Student: The target is a BrnT family toxin.

Target sequence: MGYEWDEESKAGLNFRKHGVRMPEAVPAFDHPNAITIADDESEPNERRFVTLGVGAAGRLLVVVYTWRGENIRIISARLAAPHERKQYGAEL

Starting nanobody sequence: QLQLVESGGGLVQAGGSMRLSCAASRNIVSYWMGWHRQAPGKQRELVAKIFQDIKKYADSVKGRFTISRDNTKNTVYLQMNSLKVEDTAVYYCAATRFLGEKIYWGQGTQVTVSS

Structure prediction before any mutation:
């Protein structure tokens, strides 16, 4: 299993928009408390998933991705919003 | 939208057990489901919440209460053991979609623990 993303266009855009570099998001997938759900609104021929997990810099991230064979293809990564952070913690 | 209906509340003696149920009007797979409680004169507090295999509990109920869910029945349960008088409260079911902001609340069910 490996990780990939669109280095030519999406990685730069993601950093400008969200302040997150794609490699920072990779550890979020292996974090023991990570939460993953399928995106029910994604297209049938490109199933998307969303992971809420802690990235390399210790920040809580929301990572949107899809599978390409056995690789995870990261589509976007951003910091969790305050209300999303509460979901991850004990508070509701 | 999402509607929640609690059941199972009532009167129980201290040291006893009780199970609350919360039936949802639709699929709950993508929701944090939880229980809150509010005693007279106090603020509503989180008791327990569950998403997938992740369960979280308030310190005051750890080891005594267990939250669980049955996605095929769209139902969440709160098993309350070793009940104390201070557990007396109205218990509310709550739901929030994963990454969503809106909190859906049930009507509440009274739990009264007598000594």
């Amino acid at each position: 299993m490996g990780y990939e993303w669109d280095e030519e266009s999406k990685a730069g855009l993601n950093f400008r928009k969200h302040g997150v570099r794609m490699p920072e998001a990779v550890p979020a997938f292996d974090h023991p408390n990570a939460i993953t759900i399928a995106d029910d609104e994604s297209e049938p021929n490109e199933r998307r998933f969303v992971t809420l997990g802690v990235g390399a810099a210790g920040r809580l991230l929301v990572v949107v991705y899809t599978w390409r064979g056995e690789n995870i293809r990261i589509i976007s990564a951003r910091l969790a919003a305050p209300h999303e952070r509460k979901q991850y913690g004990a508070e509701l | 939208q999402l509607q929640l209906v609690e059941s199972g509340g009532g009167l129980v003696q201290a040291g006893g057990s009780m199970r609350l149920s919360c039936a949802a009007s639709r699929n709950i797979v993508s929701y944090w489901m939880g229980w809150h409680r509010q005693a007279p004169g106090k603020q509503r507090e989180l008791v327990a919440k569950i998403f997938q295999d992740i369960k979280k509990y308030a310190d005051s109920v750890k080891g005594r209460f267990t939250i669980s869910r049955d996605n095929t029945k769209n139902t969440v349960y709160l098993q309350m053991n070793s009940l104390k008088v201070e557990d007396t409260a109205v218990y509310y079911c709550a739901a929030t979609r994963f990454l969503g902001e809106k909190i859906y609340w049930g009507q509440g069910t009274q739990v009264t623990v007598s000594s």

Tutor: All structures here, and all verdicts on binding, are computed rather than measured.

Student: What happens to affinity with Glu101Pro in the binder's CDR3, where the glutamate rests against target His83?

Tutor: Predicted affinity holds steady, so the start remains the working design. Proline still meets His83, suggesting that this contact needs no negative charge. Binder Lys49 and Lys56 each lose a hydrogen bond to the target backbone, at no evident cost.

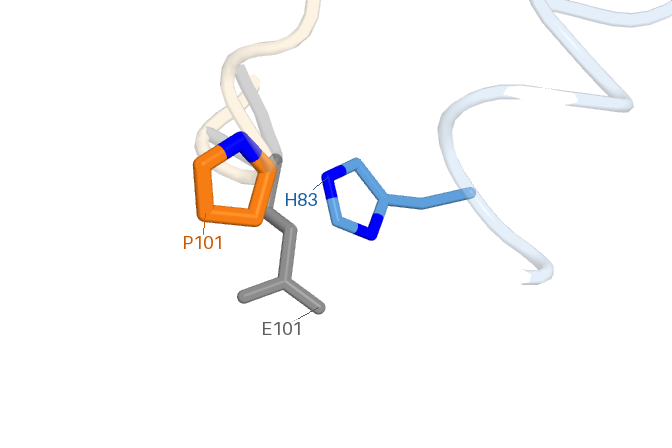
Glu101Pro beside target His83, with the old side chain gray, the new one orange and the target blue. In every panel, a dashed line is a polar contact in that particular model; the text counts only contacts that most of the models share.

Student: Is the effect of Thr96Met + Leu99His positive, negative or null? In CDR3, Thr96 only grazes the target, while Leu99 lies against target Leu52, Val62 and Glu84 and hydrogen-bonds through its backbone to His83 and Gln87.

Tutor: Strongly negative in the prediction, with no reliable placement of the binder. Polar histidine may suit that largely hydrophobic patch poorly, though the methionine could contribute.

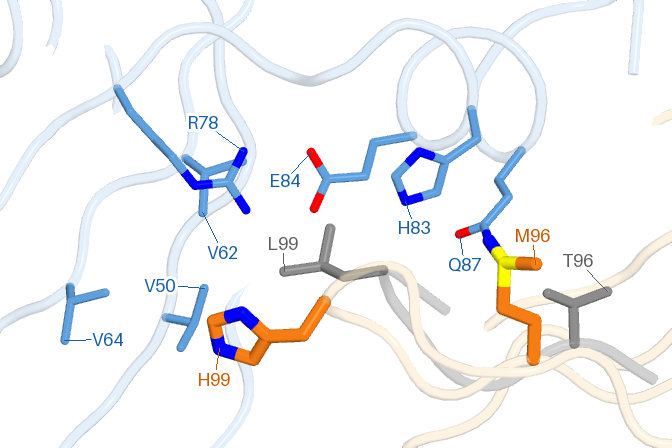
Thr96Met + Leu99His with target Val62, His83, Glu84 and Gln87.

Student: Does Lys56Phe + Glu101Gln leave binding intact? Lys56, in CDR2, touches target Gly89 and hydrogen-bonds to the Tyr88 backbone; binder Glu101 meets target His83.

Tutor: Yes, predicted binding is essentially untouched, and the working design stays. The new residues still touch Gly89 and His83. The hydrogen bond goes, while binder Phe51 gains contact with target Ile37, perhaps compensating.

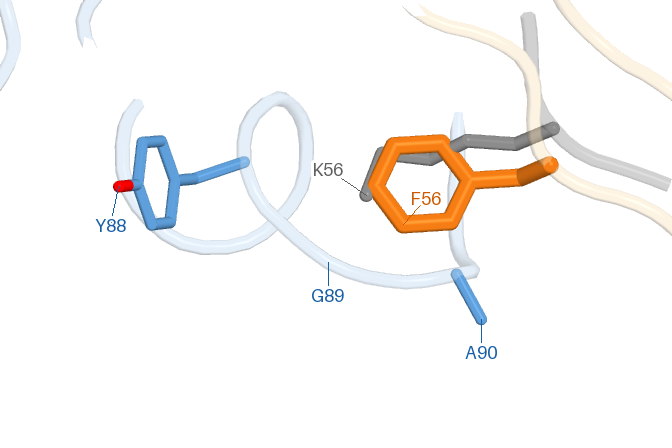
Lys56Phe with target Tyr88, Gly89 and Ala90.

Student: How does affinity respond to Trp32Ile + Gln52Arg? Trp32 in CDR1 leans on target Ile35 and Gln87, and Gln52 in CDR2 hydrogen-bonds to the backbone of target Thr36.

Tutor: It is predicted to fall, and no dependable complex emerges. Arginine might disrupt the bond to that target strand, but this pair cannot separate the two effects.

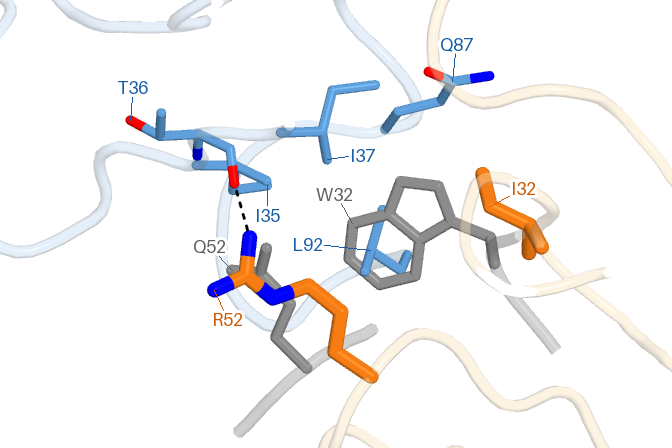
Trp32Ile + Gln52Arg with target Ile35, Thr36 and Gln87.

Student: Is Val29Ile + Arg97Lys positive, negative or null? Val29 in CDR1 has no lasting target contact, and Arg97 in CDR3 bonds through its backbone to target Gln87.

Tutor: Null, as modelled, so neither is kept. Binder Ile29 makes no stable contact either, and Lys97 preserves the bond, as one might expect of a backbone interaction. Binder Lys49 loses its own bond to Gln87.

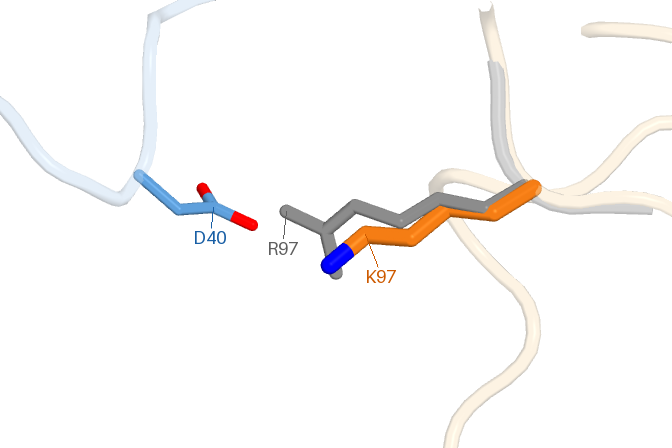
Arg97Lys with target Asp40.

Student: Does binding survive Lys49Arg + Phe98Tyr? Lys49 in CDR2 hydrogen-bonds to the target backbone at Lys86, Gln87, Gly89 and Glu91. Phe98 in CDR3 sits on target Ile35, Ile37 and Leu52.

Tutor: No, predicted binding is severely impaired, leaving no trustworthy pose. Tyrosine may press a hydroxyl against hydrophobic strand residues, or the bulkier arginine may fit lysine's site badly.

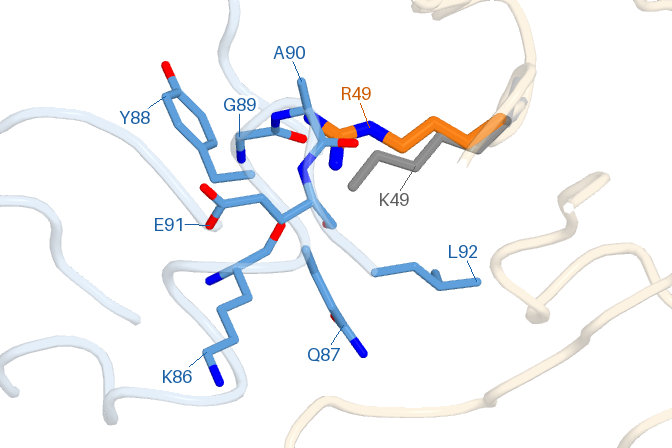
Lys49Arg, overlaid on the earlier design's pose, with target Lys86 through Leu92.

Student: What happens to affinity with Leu99Tyr + Glu101Asp? That changes the leucine on target Leu52 and Val62, and the glutamate on target His83.

Tutor: Computed affinity falls sharply, and the binder cannot be placed with confidence. Since position 101 tolerates proline and glutamine, an oversized tyrosine is the likelier cause.

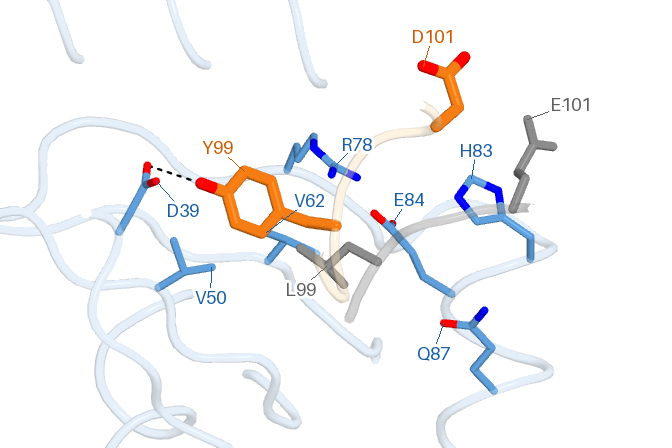
Leu99Tyr + Glu101Asp with target Val62, His83 and Glu84.

Student: Which way does Phe98Trp alone move affinity, given the phenyl ring's seat on target Ile35, Ile37 and Leu52?

Tutor: The predicted effect is negative, with no convincing pose. Tryptophan is also aromatic and hydrophobic, so this site probably selects for size and shape too.

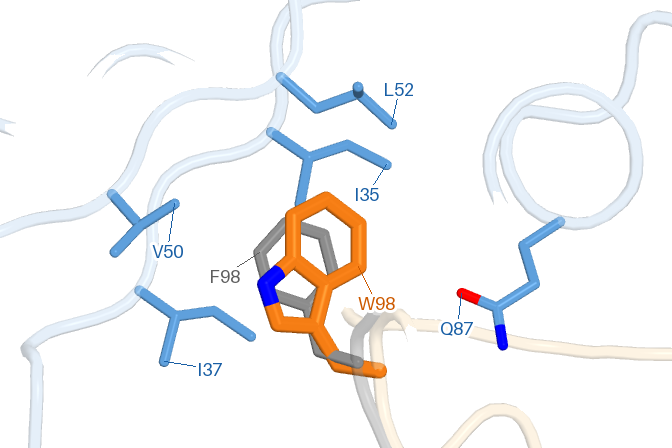
Phe98Trp with target Ile35, Ile37 and Leu52.

Student: Does Ser30Pro + Gly100Tyr leave binding intact? Ser30 in CDR1 just brushes target Ile37, and the backbone of Gly100 in CDR3 bonds to target Gln87.

Tutor: No, it impairs modelled binding, and the arrangement becomes uncertain. Adding proline and removing glycine both restrict the backbone, so either could distort its loop.

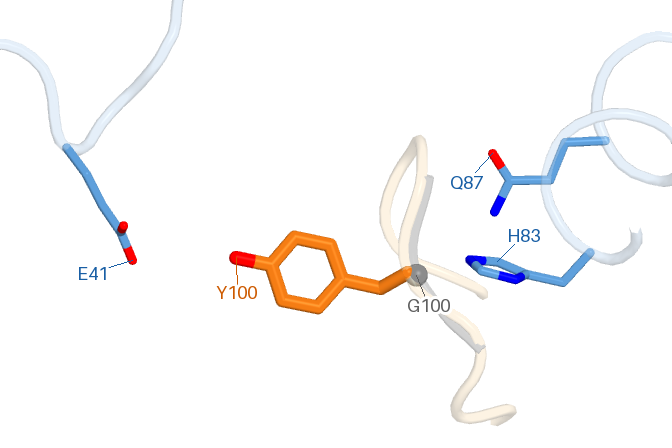
Gly100Tyr with target Glu41, His83 and Gln87.

Student: What does Lys56Gly + Phe98Tyr do to affinity? The lysine meets target Tyr88 and Gly89, and the phenylalanine covers the hydrophobic strand patch.

Tutor: Predicted affinity drops steeply, without a credible complex. Both variants containing Tyr98 fare badly, which casts suspicion on the hydroxyl without isolating it.

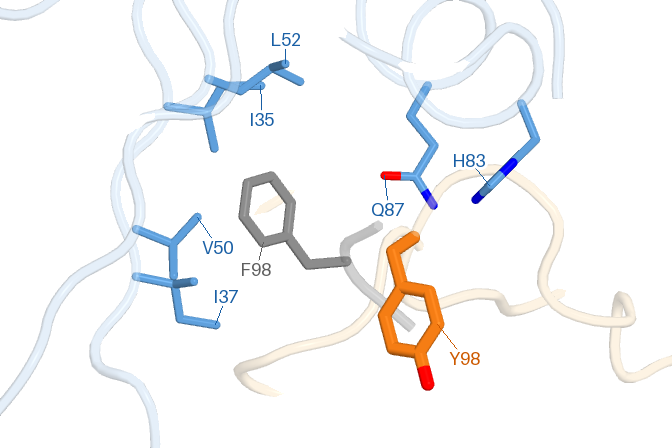
Phe98Tyr, overlaid on the earlier design's pose, with target Ile35, Ile37 and Leu52.

Student: Is Ser30Asn + Trp32Ile positive, negative or null? The serine skims target Ile37, and the tryptophan contacts target Ile35 and Gln87.

Tutor: Strongly positive in the prediction, and this becomes the working design. Asn30 rests on target Ile37 and hydrogen-bonds to the Ala38 backbone, while Ile32 keeps only the Gln87 contact. Binder His36 leaves target Leu92, and binder Lys49 loses its bonds to target Lys86 and Gln87. Asparagine's longer reach to the strand may explain the gain, but neither replacement is tested alone.

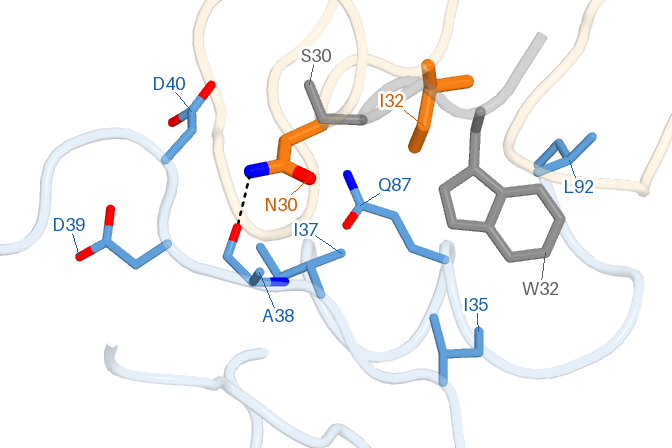
Ser30Asn + Trp32Ile with target Ile35, Ile37, Ala38 and Gln87.

Student: Does Arg97Gly + Gly100Asn preserve binding? In this working design, binder Arg97 forms salt bridges with target Asp39 and Asp40, and binder Gly100 lightly touches target His83 and Gln87.

Tutor: No, computed binding is much weaker. Both new residues bond through their backbones to Gln87, and binder Asn30 and Lys56 gain hydrogen bonds. However, the salt bridges vanish and binder Leu99 leaves target Leu52, losses that probably outweigh the gains.

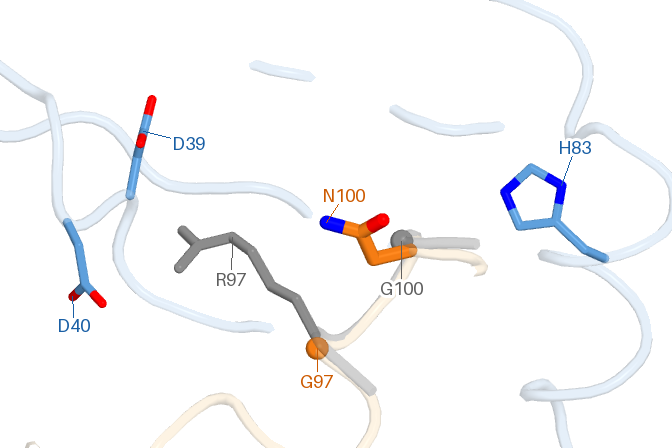
Arg97Gly + Gly100Asn with target Asp39, Asp40 and His83.

Student: What happens to affinity with Lys56Asn + Arg97Leu? The lysine now lies against target Ala90, and the arginine pairs with those two aspartates.

Tutor: It is expected to fall. Binder Asn56 hardly reaches target Ala90 and Glu91, and binder Leu97 offers only a backbone bond to target Gln87. Although binder Asn30 gains a bond to target Asp40, that acidic loop again seems to miss its positive partner.

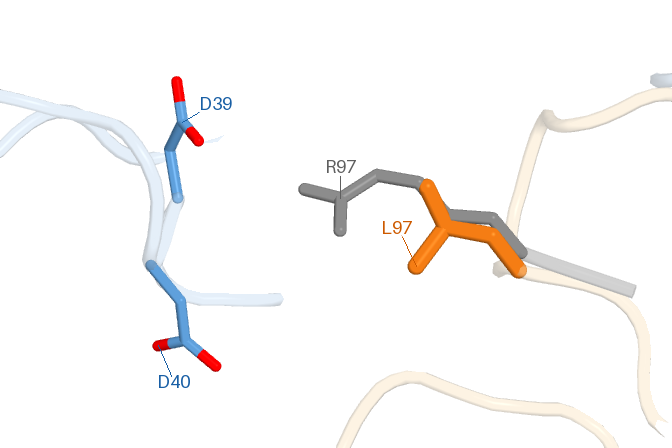
Arg97Leu with target Asp39 and Asp40.

Student: Is the effect of Ile32Leu + Leu99His positive, negative or null? The isoleucine touches target Gln87, and the leucine nestles among target Leu52, Val62 and Glu84.

Tutor: Very negative, as computed, with no reliable pose. Histidine at 99 accompanies a large loss with two different partners, making it the main suspect.

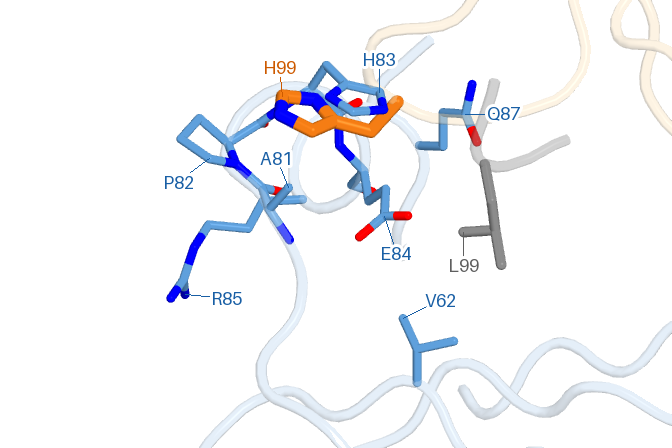
Leu99His, overlaid on the earlier design's pose, with target Val62, His83, Glu84 and Gln87.

Student: Does Asn30Trp + Phe98Tyr leave binding intact? The asparagine holds target Ile37 and Ala38, while the phenylalanine touches target Ile35, Ile37, Leu52 and now Gln87.

Tutor: No, predicted binding suffers greatly, and the binder's position is unresolved. Tryptophan probably cannot reproduce asparagine's hydrogen bond, and tyrosine brings back the suspect hydroxyl.

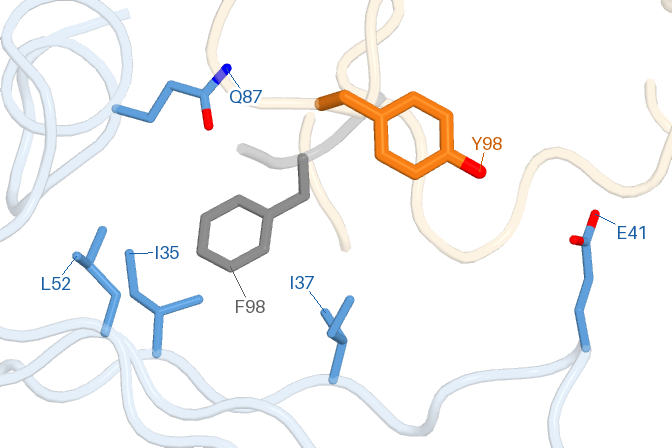
Phe98Tyr, overlaid on the earlier design's pose, with target Ile35, Ile37, Leu52 and Gln87.

Student: How does affinity respond to Leu99Gly alone, at the contact with target Leu52, Val62 and Glu84?

Tutor: Modelled affinity falls sharply, with no dependable complex. Glycine could in principle make the same backbone bonds, so the loss probably reflects missing hydrophobic bulk, a looser loop, or both.

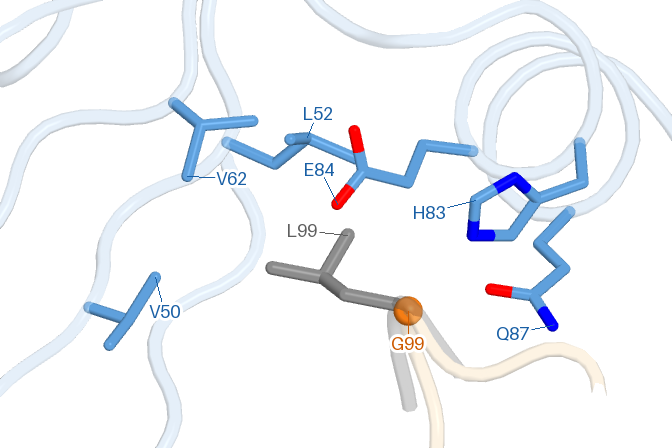
Leu99Gly with target Leu52, Val62 and Glu84.

Student: Is Phe98Gln positive, negative or null? It replaces the ring lying across target Ile35, Ile37, Leu52 and Gln87.

Tutor: Strongly negative by prediction, and no clear pose results. A flexible polar amide is presumably a poor cover for those hydrophobic strands.

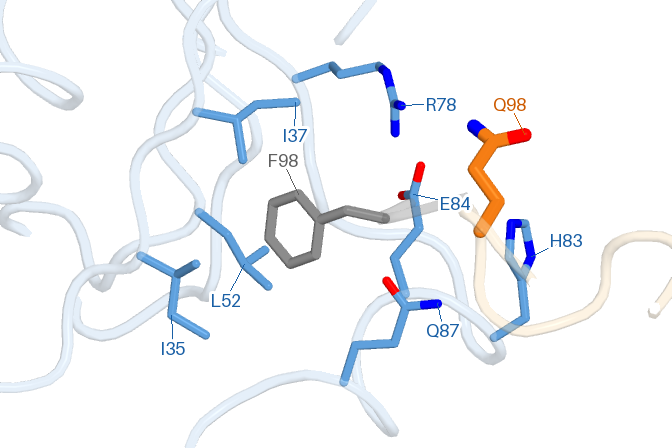
Phe98Gln, overlaid on the earlier design's pose, with target Ile35, Ile37 and Leu52.

Student: Does Ile54Arg leave binding intact? This CDR2 isoleucine currently touches target Leu92.

Tutor: Yes, and it improves predicted binding, so it joins the working design. Arginine keeps the Leu92 contact, reaches target Ile35 and hydrogen-bonds to the backbone of target Gly89. Its long stem plausibly supplies packing while its tip donates the bond.

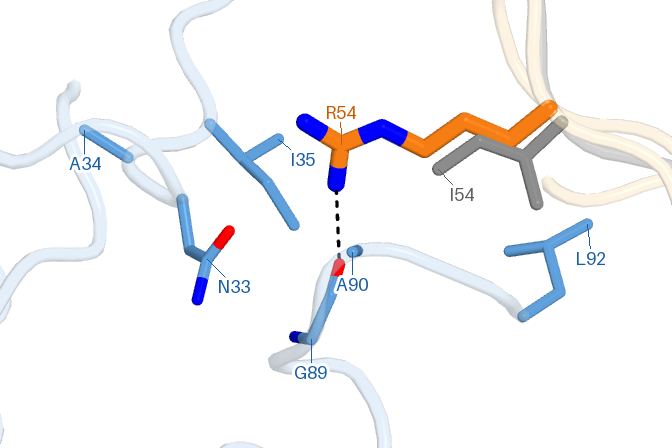
Ile54Arg with target Ile35, Gly89 and Leu92.

Student: What happens to affinity with Asn30Met + Leu99Thr? The asparagine bonds to the backbone of target Ala38, and the leucine still meets target Leu52, Val62 and Glu84.

Tutor: Predicted affinity falls a long way, and the binder has no secure placement. Methionine's side chain cannot donate a hydrogen bond, and threonine is shorter and more polar than leucine; either could be responsible.

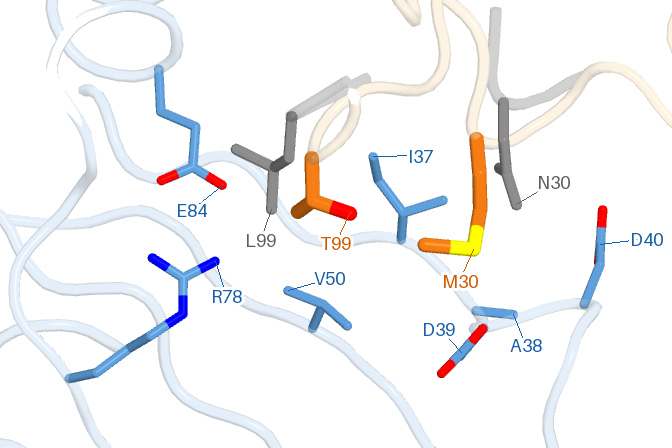
Asn30Met + Leu99Thr with target Ile37, Ala38, Val50 and Glu84.

Student: Which design ranks best overall?

Tutor: The one carrying Ser30Asn + Trp32Ile + Ile54Arg. It is predicted to bind far better than the start, with moderate confidence in its interface.

Final sequence: QLQLVESGGGLVQAGGSMRLSCAASRNIVNYIMGWHRQAPGKQRELVAKIFQDRKKYADSVKGRFTISRDNTKNTVYLQMNSLKVEDTAVYYCAATRFLGEKIYWGQGTQVTVSS

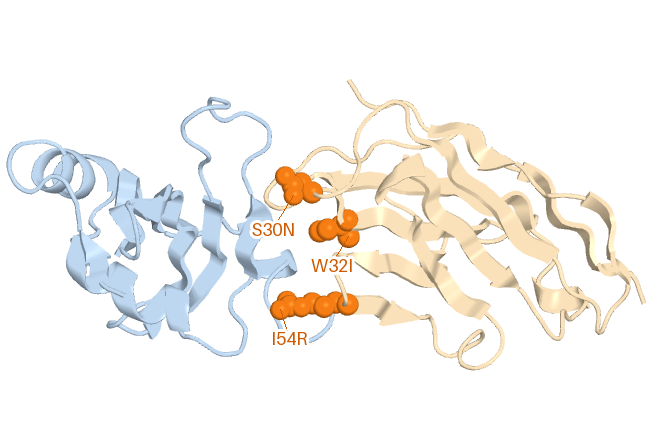
The final complex, with the target pale blue, the binder pale orange and the side chains that differ from the start as orange spheres.

Student: What does this target want from a binder?

Tutor: The predictions favor two closely fitted hydrophobic residues in CDR3: Phe98 on target Ile35, Ile37 and Leu52, and Leu99 between target Leu52, Val62 and the helix bearing Glu84.

Around them, they favor polar groups that reach a partner. Binder Asn30, alongside Ile32, bonds to the backbone of target Ala38, and binder Gln52 to that of target Thr36. Binder Arg54 reaches the backbone of target Gly89, and binder Arg97 pairs with target Asp40. Among these, only Arg54 is supported by a single replacement.

Positions 29, 56 and 101 tolerate some change in the starting design, as does lysine at 97. The predictions argue against enlarging positions 98 and 99, making them polar, or stripping away the leucine. More tentatively, they favor keeping the positive charge at 97 and the glycine at 100.